# Lecture Notes: A Nanobody Against an HTH gntR-Type Domain-Containing Protein

Target, the HTH gntR-type domain-containing protein from Actinomycetes: MALVSGTPAFQQVAEDIRKQITSGALPAGAQLPSMAQLKELYSVSSTVVRDALTELRREGLVIGQQGKGVFVRDGAEAASAAGDAGEIMERLEELTEVVRQLDARLARLEEGAAPKQPSRR

Starting design, a nanobody, numbered sequentially from its first residue: QVKLEESGGGSVQAGGSLRLSCAASGHISGINLMGWFRQVPGKEREGVARILTTTGVAWYADSVRDRFTISQDNAKNTVYLQMNSLKLEDTAIYYCTLKDLDSSDGSPSLHVWGQGTQVTVSS

Modelled complex:
Amino acid sequence: MALVSGTPAFQQVAEDIRKQITSGALPAGAQLPSMAQLKELYSVSSTVVRDALTELRREGLVIGQQGKGVFVRDGAEAASAAGDAGEIMERLEELTEVVRQLDARLARLEEGAAPKQPSRR
Amino acid sequence: QVKLEESGGGSVQAGGSLRLSCAASGHISGINLMGWFRQVPGKEREGVARILTTTGVAWYADSVRDRFTISQDNAKNTVYLQMNSLKLEDTAIYYCTLKDLDSSDGSPSLHVWGQGTQVTVSS
């Protein structure tokens, strides 16, 4: 990532929403404004809003409910102090799942195929 | 038609406080984004603060963050801007705005401006 002296727009949006969760202005269980409403509130692009919401989701502060929208997760006030750690853990979990899936696919290939043509490389 | 009535402007010494009010009247049917812009003569209008009246979620310009607070009284269809620690650069005409957002896709269907109220900060 190229370092910029200013803060990226999506981080500013995420920080602003995080502060409102931490202060209790958006309490646990509250529904966040829609992506379109946040776009208008912050005067930013849909991509910026999406990235901000992705950040908040990775931090464990919000959760999507299918067909209902995005909500503040229970315990989000306490979790906001661990936001960076939560992002790292979520990334680790994602990578772990990808590695597990790749391992399972490799196992199927090894099981279903003779060591055919390992020398054909 | 939706109309906005602004009040609360005036003159104050630097470091002082003012409270602006904006009352909306008329047929308001959607999700509303209300707030203030300000304009220094000869310059473009700039956003000051906005609030989504359905949720109370607010935005502030960096220049006023921590000094201004936007709030609402939904029973009166009114939003307020509490302006503390006023500086000379806060001198401007403050315009209340209302944007009625379509509940299905969030696009603006109406955008109304007040007539403006003068805020003057002196040293």

The structures and the binding effects in these notes are both computed predictions, not experimental findings.

## 1. I31L, R50K, V57P, G106T

The first working design was the starting nanobody. In CDR1, its I31 packed against the target's Q37. In CDR2, R50 hydrogen-bonded to the backbone of the target's L41 and packed on that residue, while V57 lay against the target's L26, P33 and L41. G106, in CDR3, only grazed the target's A36 and E40.

This mutant was predicted to destabilize the complex strongly, and the working design stayed unchanged. L31 kept Q37, and K50 kept L41 while adding a hydrogen bond to the target's S43. P57 held only the target's P33, T106 touched nothing steadily, and the binder's R65 came near the target's K19, a like charge. The smaller nonpolar contact at position 57 may have contributed.

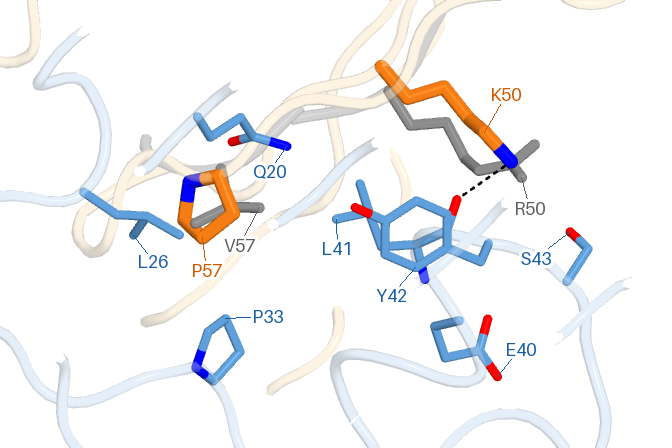
Close-up of R50K and V57P, with the old side chains gray, the new ones orange and target residues including L26, P33, L41 and S43 blue. Each close-up shows one of several predicted models, with close polar atoms joined by dashes; the discussion ignores those that don't recur across predictions.

## 2. L33E, R50V, A58Y, L101V

L33 in CDR1 packed on the target's E40 and L41, and L101 in CDR3 on the target's Q37 and E40. R50 held L41 as before. A58 in CDR2 used its backbone to hydrogen-bond to the target's Q20.

The predicted effect was strongly negative, so none of these changes was kept. The model did not settle on a reliable placement, which leaves the new contacts unknown. One likely problem is E33, which would bring a negative charge toward the target's E40, also negative.

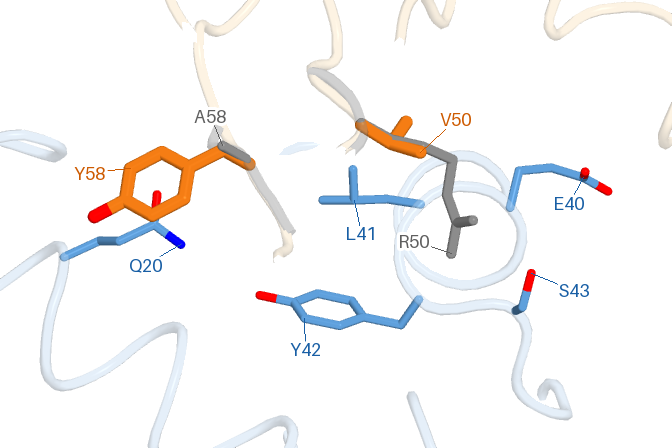
Close-up of A58Y and R50V, the mutant laid onto the earlier design's pose, with target residues including Q20, E40 and L41.

## 3. W59F, D105I

W59, in CDR2, packed on the target's L41 and Y42. D105, in CDR3, made only light contact with the target's A36.

Predicted affinity was far lower, and the working design was retained. F59 still met L41 and Y42 and added the target's M1 and L3, whereas I105 had no steady partner. The binder's pose also shifted. Since position 59 gained contacts, the contact list does not explain the loss.

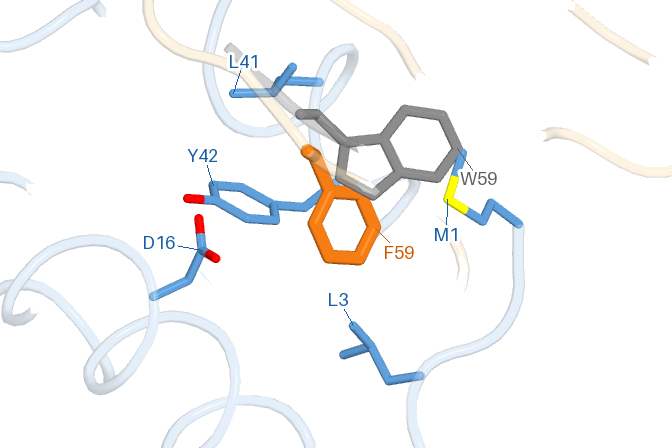
Close-up of W59F, with target residues M1, L3, D16, L41 and Y42.

## 4. I31L, V57I, W59V, L101K

These four positions all belonged to the nonpolar surface of the working design: I31 on the target's Q37, V57 on its L26, P33 and L41, W59 on its L41 and Y42, and L101 on its Q37 and E40.

The mutant was predicted to destabilize the complex by a wide margin, and it was set aside. Its pose was too uncertain for new contacts to be read. W59V replaced a large aromatic side chain with a small aliphatic one, which probably left less surface to cover L41 and Y42.

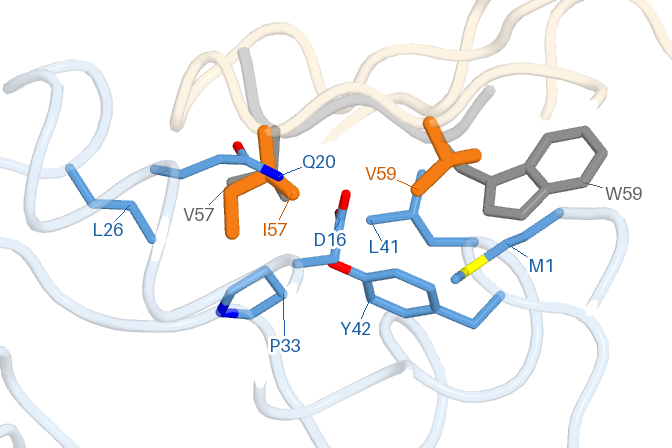
Close-up of V57I and W59V, with target residues including P33, L41 and Y42.

## 5. I51S, L52I, L101N, P108K

In CDR2, I51 brushed the target's L41, and L52 packed on the target's P33, Q37 and L41. In CDR3, L101 covered the target's Q37 and E40, and P108 also lay against E40.

A large negative effect was predicted, and the working design did not change. No dependable arrangement emerged for the new side chains. Two of the changes, I51S and L101N, put polar groups where nonpolar ones had been, which may have weakened the packing.

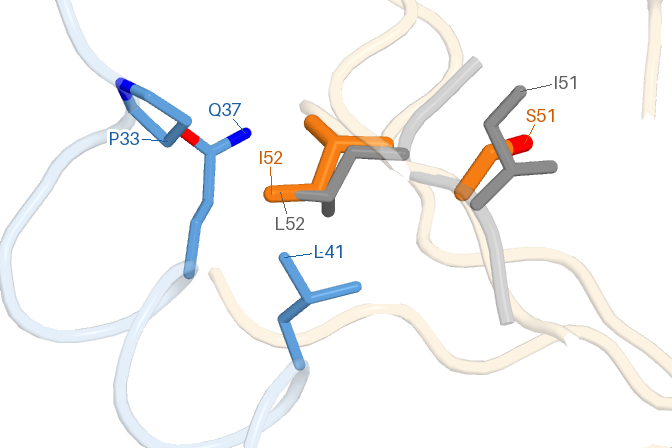
Close-up of L52I and I51S, with target residues P33, Q37 and L41.

## 6. L33M, R50K, T55V, G106L

L33 packed on the target's E40 and L41, and R50 bonded to the backbone of L41. T55, in CDR2, just reached the target's P33, and G106 grazed A36 and E40.

Predicted affinity was lower, though not drastically, and the changes were dropped. M33 kept both of its predecessor's partners. K50 kept L41 and added hydrogen bonds to the backbone of the target's E40 and to S43. V55 still just reached P33, and L106 had no steady contact. With so much preserved, the contacts do not account for the result.

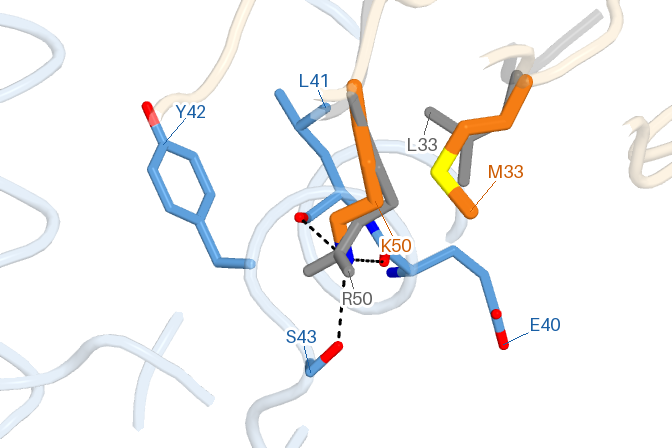
Close-up of R50K and L33M, with target residues E40, L41, Y42 and S43.

## 7. V57W, A58N, K99H, L101T

V57 packed on the target's L26, P33 and L41, and A58 made its backbone hydrogen bond to the target's Q20. In CDR3, K99 formed a salt bridge with the target's E40, beside L101 on Q37 and E40.

The complex was predicted to be strongly destabilized, leaving the working design in place. The mutant's interface could not be modelled with confidence. Histidine carries a full positive charge much less often than lysine does, so K99H probably offered E40 a weaker partner.

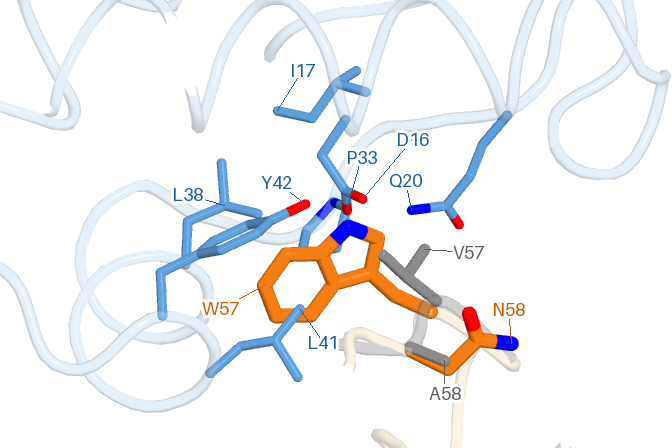
Close-up of V57W and A58N, the mutant laid onto the earlier design's pose, with target residues including Q20, P33 and L41.

## 8. R50K, L52F, L101Y, D105N

R50 and L52 both met the target's L41, with L52 also packing on P33 and Q37. L101 lay on the target's Q37 and E40, and D105 lightly touched A36.

The predicted effect was again negative and large, so nothing was carried forward. The new contacts remained unresolved. L52F and L101Y both introduced bulkier aromatic rings, which may have been hard to fit into a surface already packed by leucines.

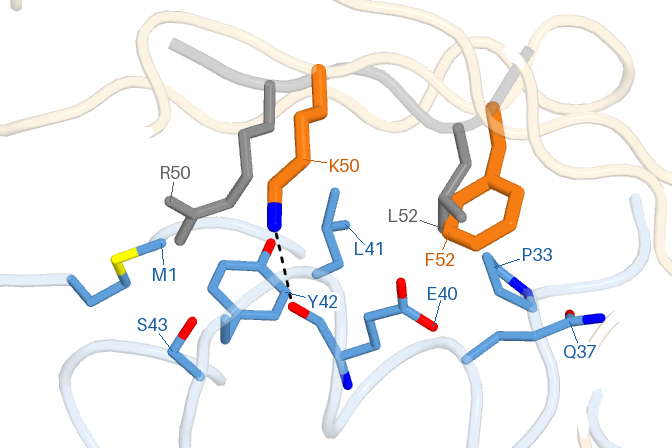
Close-up of L52F and R50K, with target residues including P33, Q37, E40 and L41.

## 9. I31S, V57M, L101I, S103V

I31 packed on the target's Q37, V57 on its L26, P33 and L41, and L101 on its Q37 and E40. S103, in CDR3, had no steady target contact.

This mutant was predicted to stabilize the complex, and all four changes entered the working design. S31 replaced packing with a hydrogen bond to Q37. M57 kept its predecessor's partners and added the target's I17, Q20, L38 and Y42. I101 kept Q37 and E40, while V103 still touched nothing steadily. The longer, flexible methionine probably helped by covering more nonpolar surface, but the four changes were not tested separately.

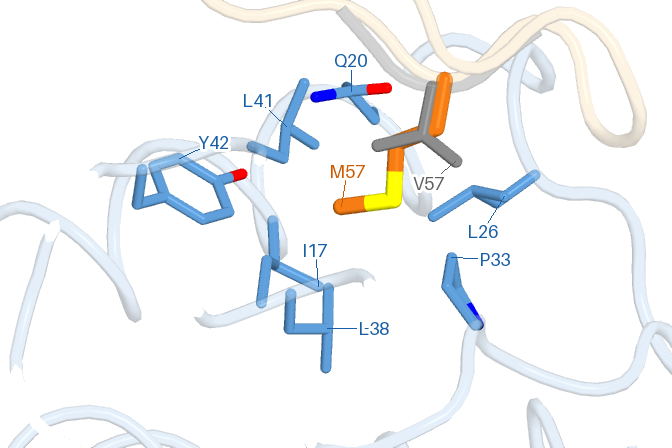
Close-up of V57M, with target residues I17, Q20, L26, P33, L38, L41 and Y42.

## 10. L33A, R50N, L52W, V103T

In the new working design, L33 still packed on the target's E40 and L41, R50 still bonded to the backbone of L41, and L52 still covered P33, Q37 and L41. V103 had no steady contact.

Predicted affinity fell sharply, and the working design was kept. The replacement contacts could not be assigned. L33A removed much of a nonpolar side chain, a probable loss of packing against L41.

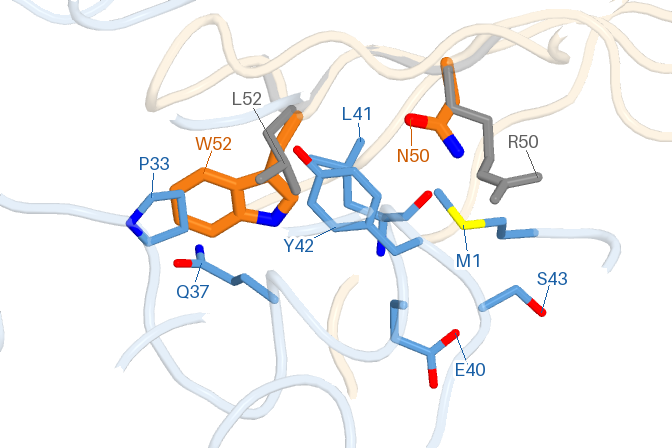
Close-up of L52W and R50N, the mutant laid onto the earlier design's pose, with target residues including P33, Q37 and L41.

## 11. L33E, M57V, V103P, H111D

L33 met the target's E40 and L41, and M57 spread over the target's I17, Q20, L26, P33, L38, L41 and Y42. Neither V103 nor H111, also in CDR3, had a steady partner.

The mutant was predicted to destabilize the complex severely, and its changes were discarded. The model gave no trustworthy view of the altered interface. As a likely factor, E33 would again have placed a negative charge near the target's E40.

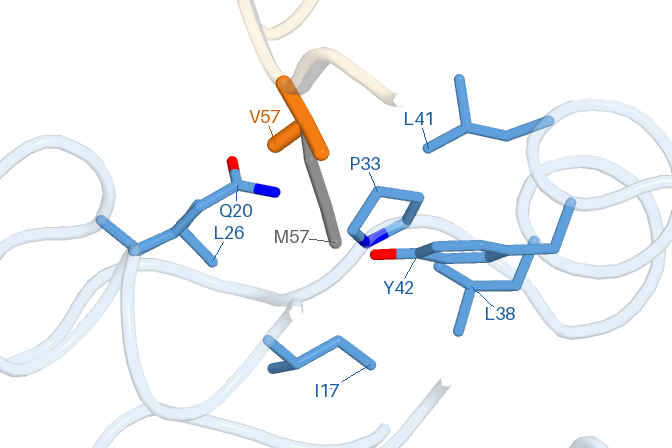
Close-up of M57V, the mutant laid onto the earlier design's pose, with target residues including I17, L26, P33, L38 and L41.

## 12. S31T, M57L, I101L, S107P

S31 hydrogen-bonded to the target's Q37, M57 covered its broad patch, and I101 packed on the target's Q37 and E40. S107, in CDR3, lacked a steady contact.

A negative effect of moderate size was predicted, so the working design stood. T31 kept the hydrogen bond and also packed on Q37. L101 retained both partners, and P107 gained none. L57 held the target's Q20, L26, P33 and L41 but lost I17, L38 and Y42. That narrower coverage is a plausible reason.

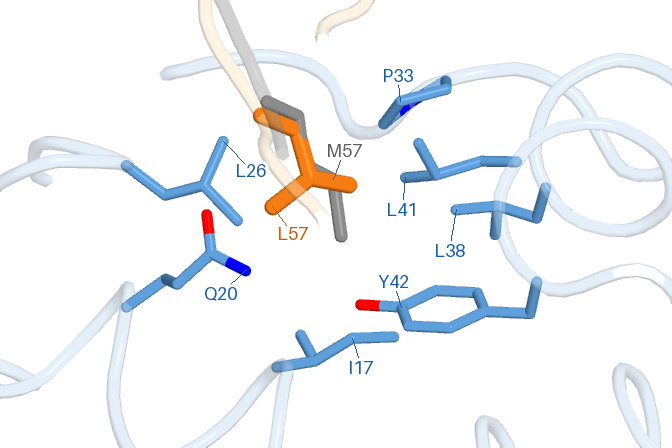
Close-up of M57L, with target residues I17, Q20, L26, P33, L38, L41 and Y42.

## 13. S31I, L33P, M57V, I101V

The starting points were S31 bonded to the target's Q37, L33 packed on E40 and L41, M57 on its wide patch, and I101 on Q37 and E40.

The complex was predicted to be much less stable, and no change was adopted. I31 packed on the target's A36, Q37 and E40 but lost the hydrogen bond. The binder's P33 kept E40 and lost L41, V57 kept only the target's P33 and L41, and V101 kept only E40. The binder's R65 also came close to the target's K19, a like charge. The combined loss of nonpolar contact probably mattered.

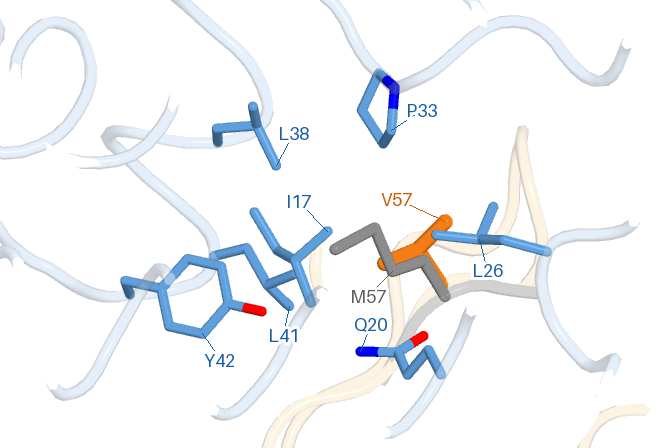
Close-up of M57V, with target residues I17, Q20, L26, P33, L38, L41 and Y42.

## 14. M57W, V103L

M57 packed on the target's I17, Q20, L26, P33, L38, L41 and Y42. V103 had no steady contact.

Predicted affinity was far lower, and the working design remained as it was. W57 lost L38 but kept most of the patch, and it formed a hydrogen bond to Y42. L103 still had no steady partner. These contacts do not explain so large a drop, although tryptophan's rigid bulk may have fitted less well than methionine.

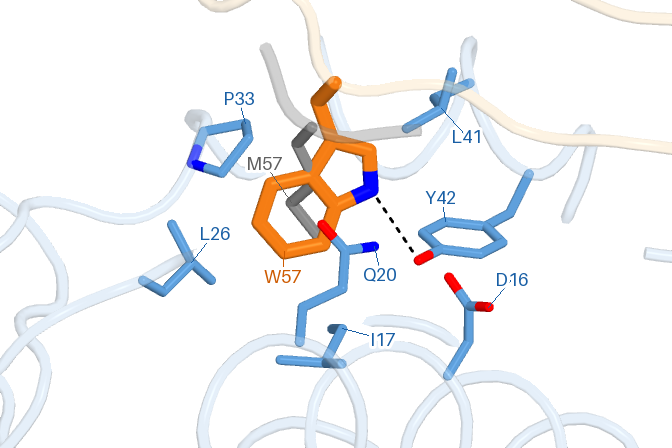
Close-up of M57W, with target residues including I17, L26, P33, L41 and Y42.

## 15. T54D, P108T

T54, in CDR2, barely reached the target's Q37. P108 had packed on E40 in the starting design but had no steady contact in the current one.

The predicted effect was positive, and both changes joined the working design. D54 formed a hydrogen bond to Q37, and neighboring T55 now packed on the target's P33. T108 made no steady contact. The charged, polar aspartate probably suited polar Q37 well, though the two changes were not separated.

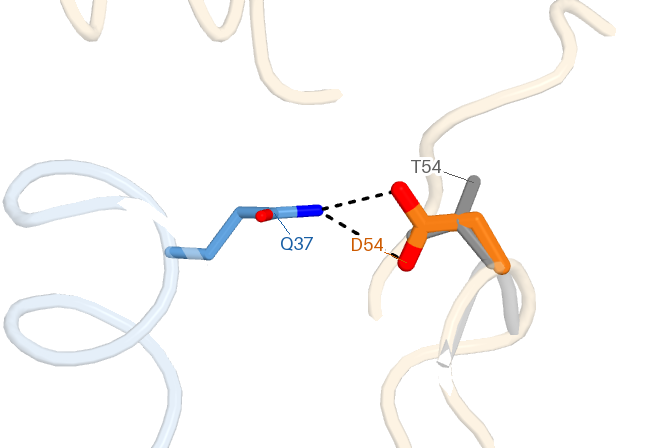
Close-up of T54D, the old binder laid onto the new pose, with target residue Q37.

## 16. I28L, H111D

I28, in CDR1, and H111, in CDR3, both lacked steady contact with the target.

Essentially no change in affinity was predicted, and the working design was left alone. L28 and D111 remained without steady partners, although T108 now packed on the target's E40. A neutral result is reasonable for two positions away from the main contacts.

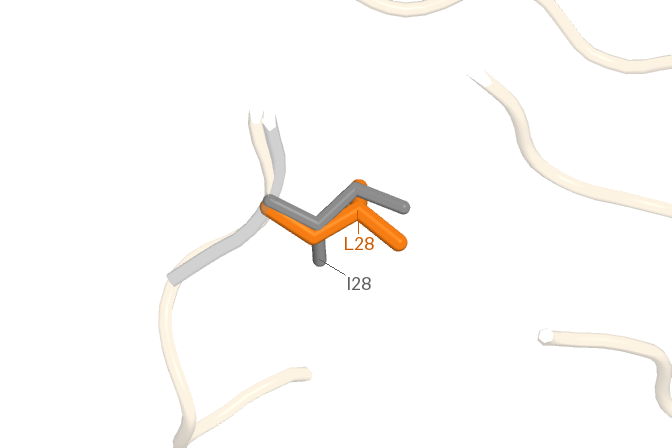
Close-up of I28L, with no target residue close enough to be drawn.

## 17. L52F, V103P

L52 packed on the target's P33, Q37 and L41. In the current working design, V103 also packed on Q37.

The mutant was predicted to destabilize the complex strongly, and neither change was kept. F52 met the same three residues, while P103 kept Q37 and added a backbone hydrogen bond to the target's S34. Elsewhere, the binder's L33 lost E40 and L41, and D54 lost its hydrogen bond to Q37. The larger phenylalanine may have disturbed its neighbors, though V103P could have contributed.

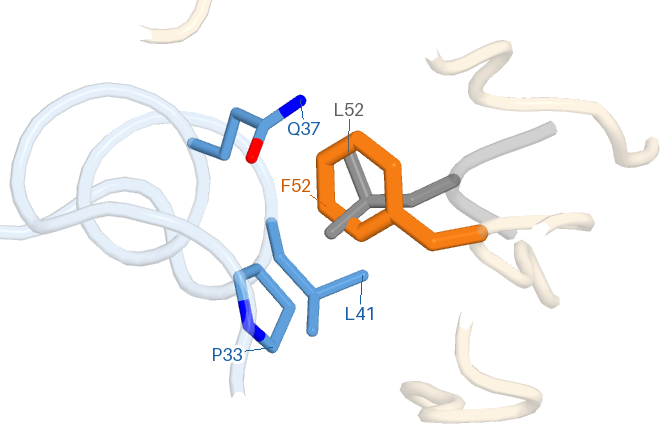
Close-up of L52F, with target residues P33, Q37 and L41.

## 18. I28L, D105T

Neither I28 nor D105 had a steady target contact in the working design.

The predicted effect was close to zero, so the working design was not altered. L28 and T105 also lacked steady contacts, and T108 again packed on the target's E40. The absence of direct contact at either position fits the flat result.

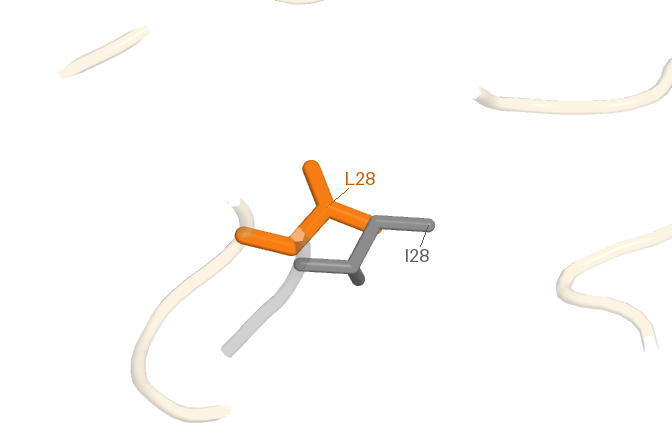
Close-up of I28L, with no target residue close enough to be drawn.

## The final design

The best design overall was the working design formed by mutant 15. It carried I31S, T54D, V57M, L101I, S103V and P108T, and was predicted to bind better than the starting nanobody. Confidence in its modelled interface was moderate.

Final design: QVKLEESGGGSVQAGGSLRLSCAASGHISGSNLMGWFRQVPGKEREGVARILTDTGMAWYADSVRDRFTISQDNAKNTVYLQMNSLKLEDTAIYYCTLKDIDVSDGSTSLHVWGQGTQVTVSS

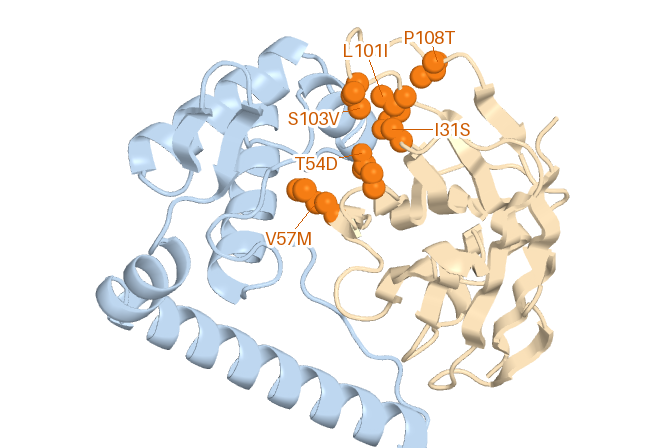
The whole final complex, with the target pale blue, the binder pale orange and the side chains that differ from the start shown as orange spheres.

## What this target wants from a binder

The predictions favor a nonpolar CDR2 surface over the target's P33, Q37 and L41, edged by polar and charged contacts. At binder position 57, they favor a long, flexible methionine. Valine, leucine and tryptophan all appeared in poorer mutants, but always alongside other changes.

Leucine is favored at positions 33 and 52, and tryptophan at 59. Glutamate at 33 looks especially risky beside the target's E40. Isoleucine, phenylalanine and tryptophan at 52 all came with large predicted losses, as did phenylalanine and valine at 59. None of these was tested alone.

Polar partners suit the target's Q37: serine at 31 and aspartate at 54 both hydrogen-bond to it in the final model. R50 is worth keeping for its bond to the backbone of L41. Lysine there preserved that bond in two mutants, yet both were predicted to be worse, so the contact is not the whole story. A58 bonds to the target's Q20 through its own backbone, and both larger replacements came in much poorer mutants.

Charge should be matched. K99 pairs with the target's E40, and R65 with its D16, although R65 itself was never changed. A pose that moves R65 toward the target's K19 is best avoided.

In CDR3, isoleucine at 101 and valine at 103 are the favored choices, with their separate contributions unresolved. Polar or charged replacements at 101 appeared only in much poorer mutants. Position 28 seems tolerant, as do 105 and 111 for the changes D105T and H111D, so these sites offer little obvious gain but some freedom.